Scientist: The target is a cytochrome b5 domain-containing protein from a Myxococcales bacterium: MGLLDKIVQNTKFVAKAVRAATRERVQPAPREPLPKGEARDYTADELRGYDGSDKTRPVLLAIEGRVFDVTHGRSFYGKGGPYEMFAGRECAVALAKMSFDEADVHGDTSVLDDFERGKLNDWLETFEGKYVELGKLVS

The starting binder is a 113-residue nanobody: DVQLVESGGGLVQPGGSLRLSCAASESLAEDEAMAWYRQGPGEQRELVAVIESESLILYADSVKGRFTISRDNAKNMVYLLMSNLRPEDTAVYYCNRGGSEPWGQGTQVTVSS

Structure prediction before any mutation:
Amino acid sequence: MGLLDKIVQNTKFVAKAVRAATRERVQPAPREPLPKGEARDYTADELRGYDGSDKTRPVLLAIEGRVFDVTHGRSFYGKGGPYEMFAGRECAVALAKMSFDEADVHGDTSVLDDFERGKLNDWLETFEGKYVELGKLVS
Amino acid sequence: DVQLVESGGGLVQPGGSLRLSCAASESLAEDEAMAWYRQGPGEQRELVAVIESESLILYADSVKGRFTISRDNAKNMVYLLMSNLRPEDTAVYYCNRGGSEPWGQGTQVTVSS
């Protein structure tokens, strides 16, 4: 049973598995949970380490200095996703401008007009409904 | 889990229009973002448009002002209306829920005189 090496690693899950009288069956292994971001403040340097390139780490980004755990949205924010350029970065201006331009991936929101500010607010409402906020982006 | 099928491609002259369709096998959540990609001959697959909601829609610079993404949740459909087509828009077009496997077969768009 060489293939049972992976099953042996999972036997802790079924350690209470019953005998013939109370049993049943071999339980499937629990799936590895998605990595979670820690609830704390992050520096910009730390944030860059959560850019989705390492699948064992969470994917994080910041909007107006608010750090969100977007790991559940890895299909969008991870490598190959349409928003991959925002992962690990402050991206308020790019979201406000509805832009994929690298030059817009930053947080200087003083340049936004009223329409763009409205879009940023719409994005923040979306993030607040979909993702966990972990802390603040600090320098 | 949700299957997406692209259709509506074809041969069209420069300046022409096409509407691509993406049919979902199950209802999509209204807040679930959907995207169109394309892959030209010998090129990497590239993003064309994303619809997060009716008020949050993003386009690649190369198609802004010419392409319109939309969705009809009652019909489980996502659309891409392409107008003022150029030869460089020639590609296989794919819809996807975020740039990850699996990809559908896509639909071929060819812009040639």
């Amino acid at each position: 049973m060489g293939l049972l090496d992976k099953i042996v690693q999972n036997t802790k899950f079924v350690a209470k598995a019953v005998r013939a009288a109370t049993r049943e069956r071999v339980q499937p292994a629990p799936r590895e949970p998605l990595p979670k971001g820690e609830a704390r403040d992050y520096t910009a340097d730390e944030l860059r380490g959560y850019d989705g390139s390492d699948k064992t780490r969470p994917v994080l980004l910041a909007i107006e200095g608010r750090v969100f755990d977007v790991t559940h949205g890895r299909s969008f924010y991870g490598k190959g996703g349409p928003y991959e350029m925002f992962a690990g970065r402050e991206c308020a201006v790019a979201l406000a401008k509805m832009s994929f331009d690298e030059a817009d991936v930053h947080g200087d929101t003083s340049v936004l007009d009223d329409f763009e500010r409205g879009k940023l607010n719409d994005w923040l409402e979306t993030f607040e409904g979909k993702y966990v906020e972990l802390g603040k982006l600090v320098s | 889990d949700v299957q997406l099928v692209e259709s509506g491609g074809g041969l069209v002259q420069p300046g022409g229009s096409l509407r691509l369709s993406c049919a979902a096998s199950e209802s999509l959540a209204e807040d679930e973002a959907m995207a169109w990609y394309r892959q030209g001959p010998g090129e990497q697959r590239e993003l064309v448009a994303v619809i997060e909601s009716e008020s949050l829609i993003l386009y690649a610079d190369s198609v802004k002002g010419r392409f319109t993404i939309s969705r009809d949740n009652a019909k489980n459909m996502v659309y891409l209306l392409m107008s003022n087509l150029r030869p460089e828009d020639t590609a296989v077009y794919y819809c996807n829920r975020g740039g990850s496997e699996p990809w559908g077969q896509g639909t071929q768009v060819t812009v040639s005189s």

Numbering runs sequentially along each chain, with no antibody scheme. Where do they meet?

Colleague: The target offers a hydrophobic patch built from helix residues F76, F86, L95 and W123 and loop residues P82, Y83, M98 and F100. Its site also includes the charged D101, K119, D122 and K130. The nanobody starts out using CDR1, CDR2 and some framework. All structures and binding outcomes here are computed predictions, not measurements.

Scientist: The first trial is A33P in CDR1, where alanine rests against target F76. Would you keep the variant or drop it?

Colleague: Keep it; predicted binding improves greatly, making it the current lead. Proline touches both F76 and Y83 on the target. The pose shifts, bringing binder E32 against target F76, and binder L58 against target F86 and S99. The compact ring probably suits the two aromatics and may stiffen the loop.

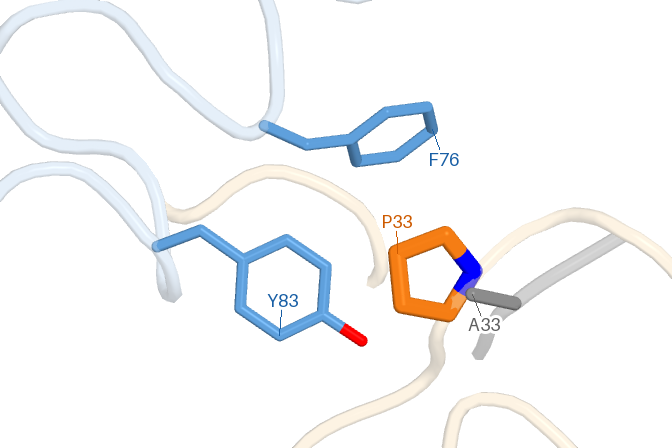
A33P beside target F76 and Y83, with the old side chain gray, the new one orange and target residues blue. In every panel, a dashed line is a polar contact in that particular model; the text goes by what most predictions agree on, which may be fewer bonds.

Scientist: P33D replaces that proline, which touches target F76 and Y83. Sort it into one of three bins: stronger binder, weaker binder or no change.

Colleague: A much weaker binder, as modelled, so proline stays. Aspartate keeps both neighbours and adds a hydrogen bond to target Y83 and a salt bridge with target K130. However, binder E52 and Y59 lose their hydrogen bonds to target Y83 and M98, respectively. Burying a charge beside aromatic rings probably costs more than the new bonds repay.

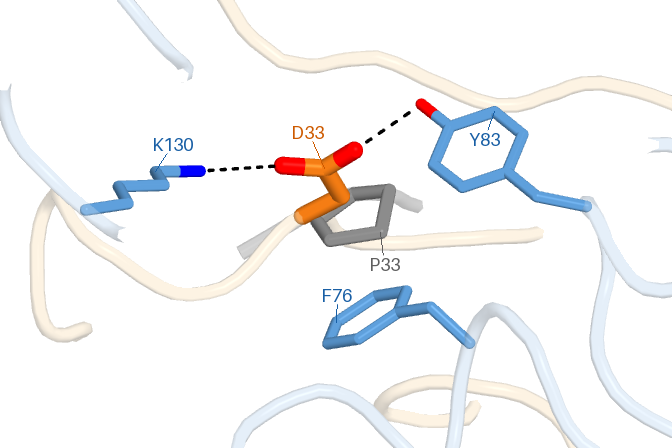
P33D with target F76, Y83 and K130.

Scientist: In CDR3, G99 only grazes target G80 and P82. With G99S, is binding tightened or loosened?

Colleague: Tightened, by the look of the prediction, and the replacement joins the current lead. Serine lies against target G80 and makes a backbone-to-backbone hydrogen bond with target S75. Since that bond needs no side chain, serine may help by restricting a flexible loop to a useful shape.

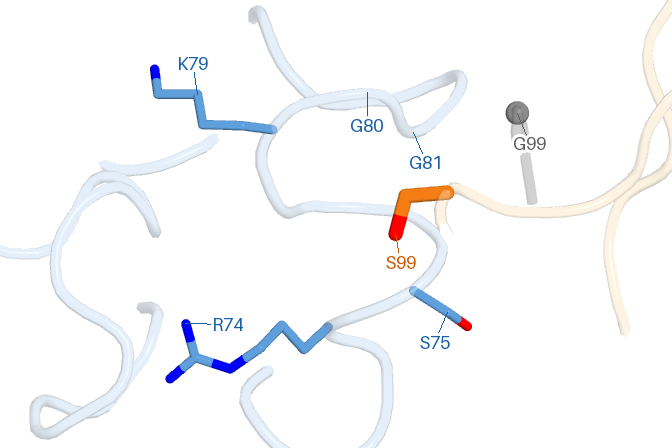
G99S with target S75, K79, G80 and G81.

Scientist: E52 in CDR2 hydrogen-bonds to target Y83, touches target W123 and forms a salt bridge with target K130. What is the impact of E52Q on binding strength?

Colleague: Predicted strength increases, so it is carried forward. Glutamine keeps only the bond to target Y83, while binder D31 takes over the salt bridge. Binder P33 also gains target P82, and binder S55 gains target D122. A neutral amide may be easier to accommodate beside this hydrophobic patch, especially with another acid available to pair with the lysine.

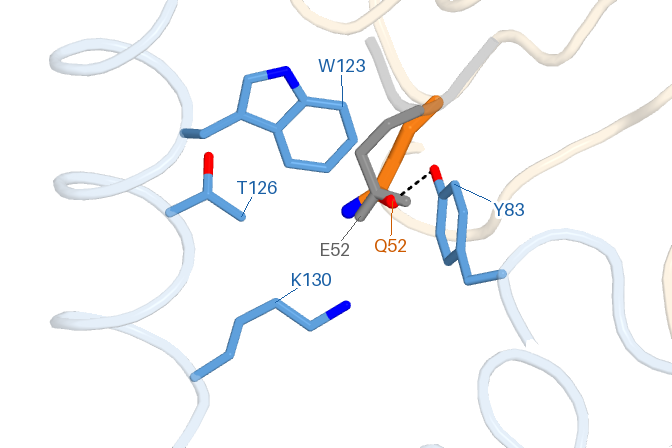
E52Q with target Y83, W123 and K130, the old binder overlaid on the new pose.

Scientist: L56 in CDR2 lies against target D122, W123 and T126. Is L56V worth synthesizing if my goal is tighter binding?

Colleague: No, it is predicted to bind far worse. Valine retains only target W123. Being one carbon shorter and branched next to the backbone, it probably cannot span the surface that leucine covers.

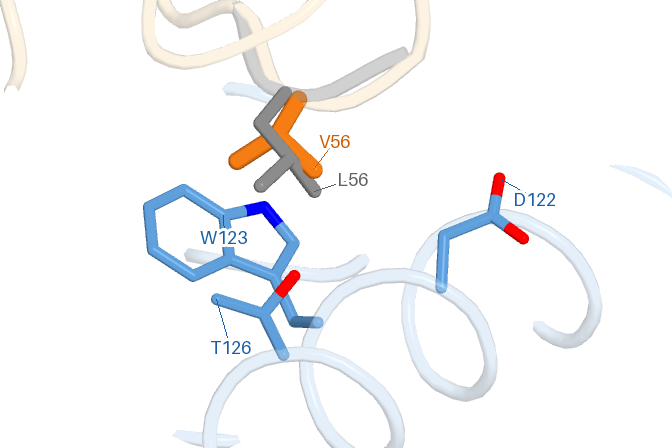
L56V with target D122, W123 and T126.

Scientist: L58, also in CDR2, nestles among target Y83, F86, L95, M98, F100 and W123. Does L58Y bind more tightly than the current lead?

Colleague: No, far less tightly in the prediction. The variant cannot be placed reliably on the target, so its contacts are unknown. My inference is that a large ring with a polar hydroxyl fits this hydrophobic pocket poorly.

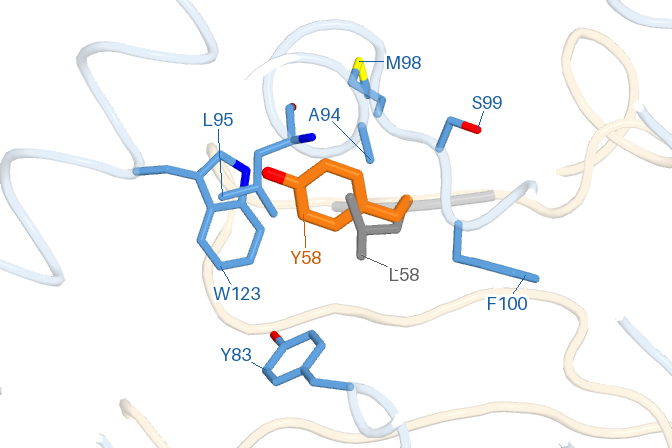
L58Y overlaid on the earlier design's pose, among target Y83, L95, M98, F100 and W123.

Scientist: L56D puts an acid where leucine meets target D122, W123 and T126. Keep it or drop it?

Colleague: Drop it; modelled binding suffers badly. Aspartate finds no lasting contact, the pose moves, and binder P33, S55 and L58 each lose a partner. Repulsion from target D122 and lost hydrophobic cover over target W123 are plausible causes.

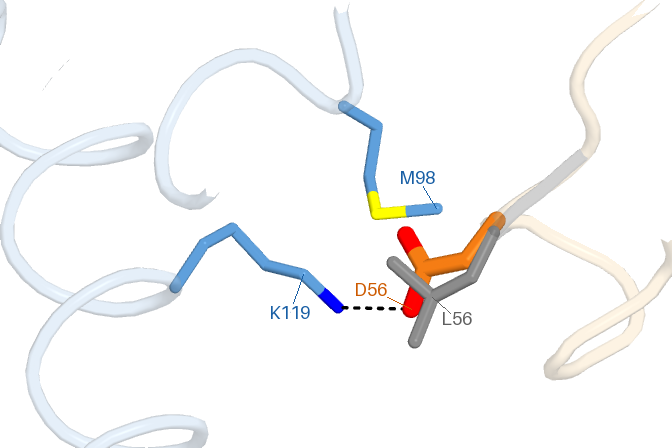
L56D with target M98 and K119, the old binder superimposed on the new pose.

Scientist: L58F puts phenylalanine into leucine's pocket of target Y83, F86, L95, M98, F100 and W123. Stronger binder, weaker binder or no change?

Colleague: A weaker binder, by prediction. The ring exchanges target L95 for target S99, and the pose shifts. Binder V50 and Q52 gain contacts, but P33, S55 and L56 lose target P82, D122 and T126, respectively. Even without a hydroxyl, the ring seems bulky enough to displace its neighbours.

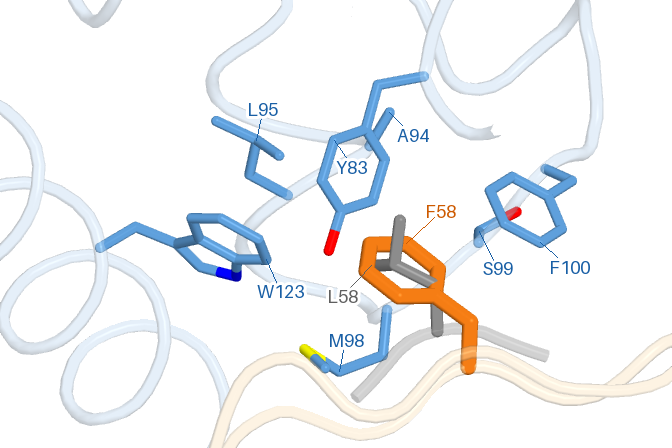
L58F with target Y83, L95, M98, S99, F100 and W123.

Scientist: L58M offers that same hydrophobic pocket a flexible chain in place of leucine. Is binding tightened or loosened?

Colleague: Loosened, going by the prediction, so leucine stays. Methionine keeps target F86, M98, F100 and W123 but misses Y83 and L95. Binder P33, S55 and L56 lose the same contacts as with phenylalanine. Hydrophobicity alone appears insufficient, and leucine's forked shape probably matters.

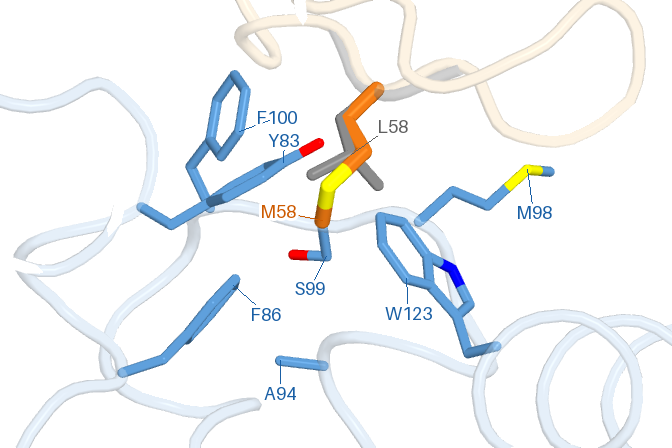
L58M with target Y83, F86, M98, F100 and W123, the old binder overlaid on the new pose.

Scientist: Y59 in CDR2 leans on target M98, and their backbones share a hydrogen bond. What does Y59F do to binding strength?

Colleague: Computed strength is essentially unaffected, and the current lead keeps tyrosine. Phenylalanine loses the packing but preserves the backbone bond, which suggests that the main chain matters more here than the hydroxyl.

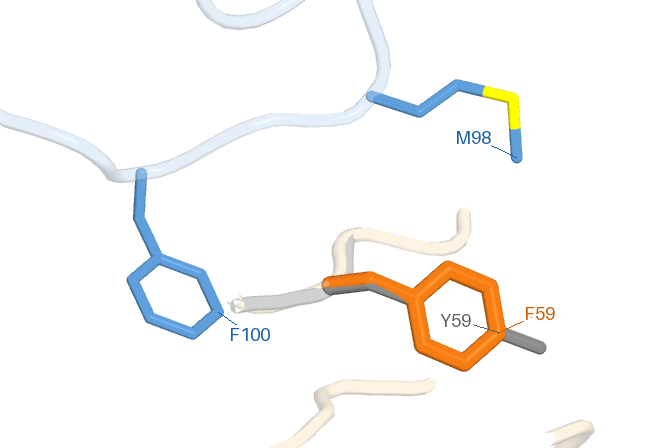
Y59F with target M98 and F100.

Scientist: Binder S100 in CDR3 has no consistent contact with the target. Is S100R worth making for tighter binding?

Colleague: Probably not; predicted binding looks unchanged, so serine stays. Arginine merely brushes target S75 and G80. Binder S99 gains a backbone bond to target G80, while binder D31, E32 and Y59 each lose a contact. The added charge apparently finds no firm partner.

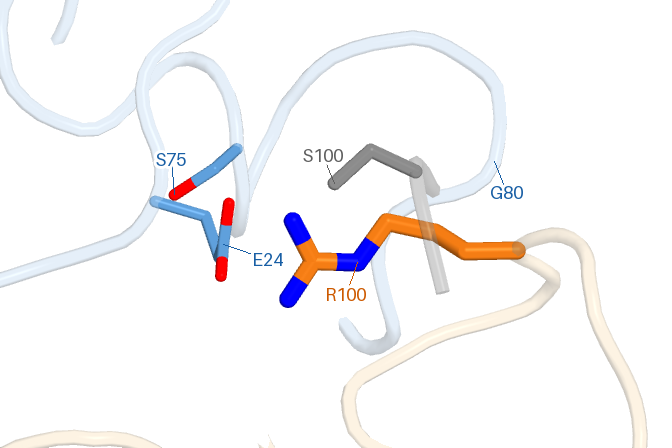
S100R with target E24, S75 and G80, the old binder superimposed on the new pose.

Scientist: Back in CDR1, P33 now touches target F76, P82 and Y83. Does P33M bind more tightly than the current lead?

Colleague: No, it is expected to bind far less tightly. Methionine keeps the two aromatics but loses target P82, and the pose shifts. Binder D31 loses its backbone bond to target K130, and binder E32 and V50 lose packing. Proline's compact, rigid shape probably positions the loop in a way a long chain cannot.

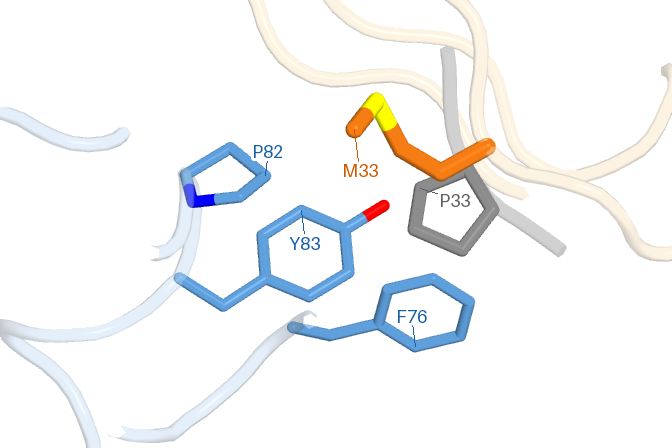
P33M with target F76, P82 and Y83.

Scientist: A35 in CDR1 makes only glancing contact with target P82. Would you keep A35L or drop it?

Colleague: Drop it; predicted binding falls sharply. Leucine does press against target P82, but binder V50 loses that same residue. Binder L58 also loses target L95, and binder D31 its backbone bond to target K130. The extra bulk may act as a wedge, gaining one contact at the expense of others.

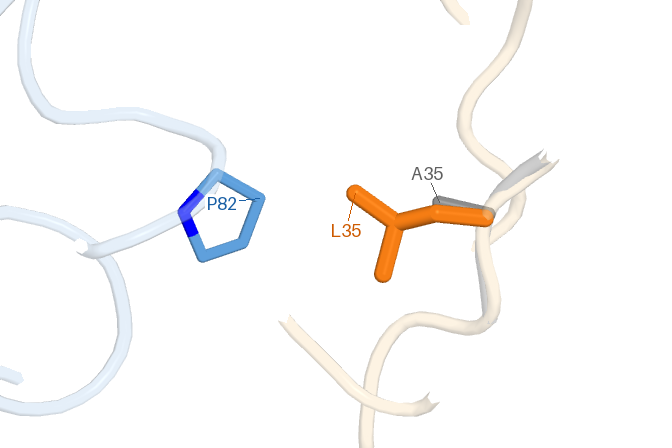
A35L with target P82, the old binder overlaid on the new pose.

Scientist: V50 in CDR2 sits against target P82 and Y83. Which bin does V50I go in: stronger, weaker or no change?

Colleague: No appreciable change is predicted, so valine stays. Isoleucine keeps both contacts and reaches target F100. Meanwhile, CDR3 moves its backbone bonding from target S75 to target G80, and binder D31 loses its backbone bond. There seems to be room for another carbon, with gains and losses roughly cancelling.

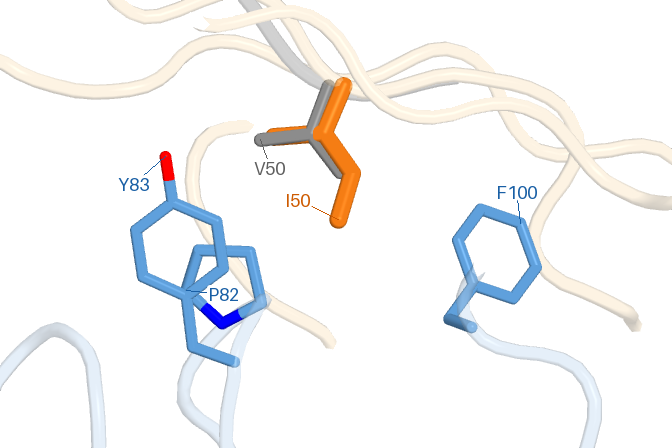
V50I with target P82, Y83 and F100.

Scientist: L56M replaces the leucine lying across target D122, W123 and T126. Does that tighten binding or loosen it?

Colleague: Seemingly neither, as modelled, and the current lead stands. Methionine holds target W123 and T126, though not D122. It probably has enough hydrophobic reach to stand in for leucine, which valine and aspartate lack.

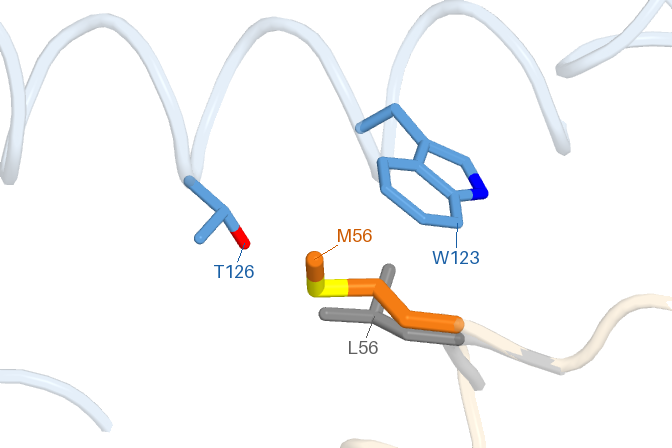
L56M with target W123 and T126, the old binder superimposed on the new pose.

Scientist: D31 in CDR1 holds target K130 through a backbone hydrogen bond and a salt bridge. How does D31N affect binding strength?

Colleague: Predicted strength decreases greatly. Asparagine keeps the backbone bond but loses the salt bridge, and binder P33, S55 and L56 each shed a contact. The two side chains are close in size, so the charge is probably what counts, particularly now that binder position 52 is neutral.

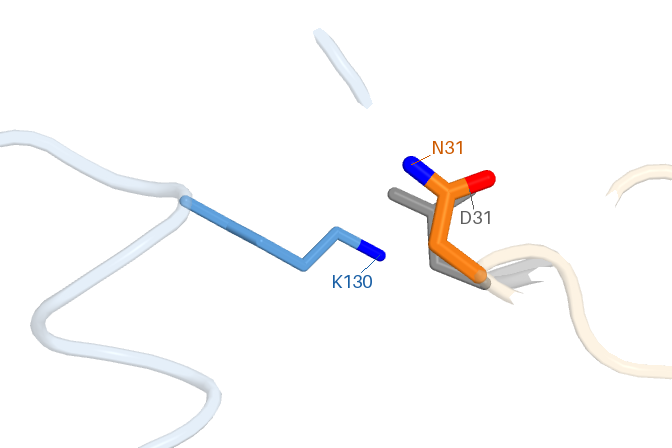
D31N with target K130.

Scientist: L56I moves the branch point of the leucine touching target D122, W123 and T126. Is it worth synthesizing for tighter binding?

Colleague: No, it is expected to bind worse. Isoleucine touches target M98 and W123 but loses D122 and T126, and binder I57 and L58 lose target M98 and F86, respectively. As with valine, branching beside the backbone seems to leave part of the target helix uncovered.

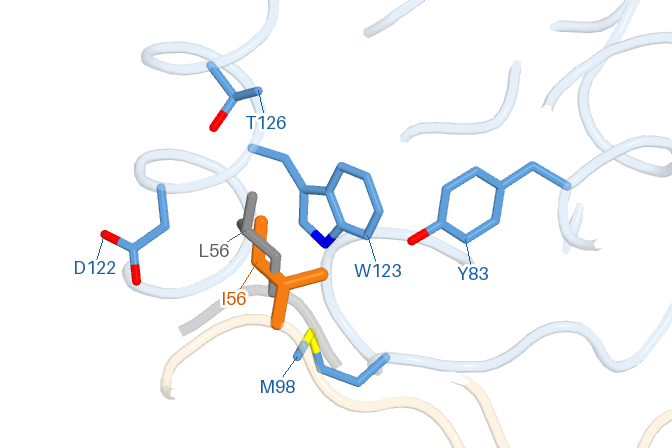
L56I with target M98, D122, W123 and T126.

Scientist: Which design comes out best overall?

Colleague: A33P+E52Q+G99S, which is predicted to bind far better than the start and has a confidently modelled interface. Its sequence is: DVQLVESGGGLVQPGGSLRLSCAASESLAEDEPMAWYRQGPGEQRELVAVIQSESLILYADSVKGRFTISRDNAKNMVYLLMSNLRPEDTAVYYCNRGSSEPWGQGTQVTVSS

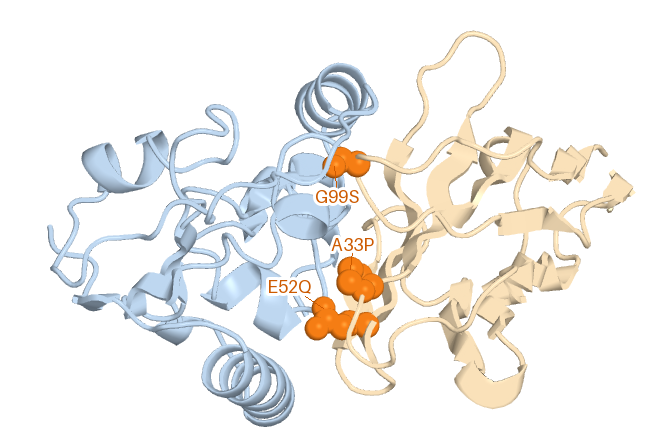
The whole final complex, with the target pale blue, the binder pale orange and side chains that differ from the start as orange spheres.

Scientist: So what does this target want from a binder?

Colleague: The predictions favor a closely fitted hydrophobic centre. That means proline at binder position 33 against target F76, P82 and Y83, and leucine at binder position 58 in the pocket around target F86, M98 and W123. Binder position 56 does best with leucine or methionine reaching target W123 and T126, while position 50 accepts valine or isoleucine.

Around that centre, they favor an acid at binder position 31 for target K130, neutral glutamine at 52 for target Y83, and serine at 99, with backbone bonds from binder positions 59 and 99 to the target. Phenylalanine at 59 or arginine at 100 brings the binder no predicted gain.

On the binder, they argue against a charge or long chain at 33, extra bulk at 35, acidic or beta-branched residues at 56, aromatic rings or methionine at 58, and removing the charge at 31. A new contact seems to help only when the surrounding fit survives.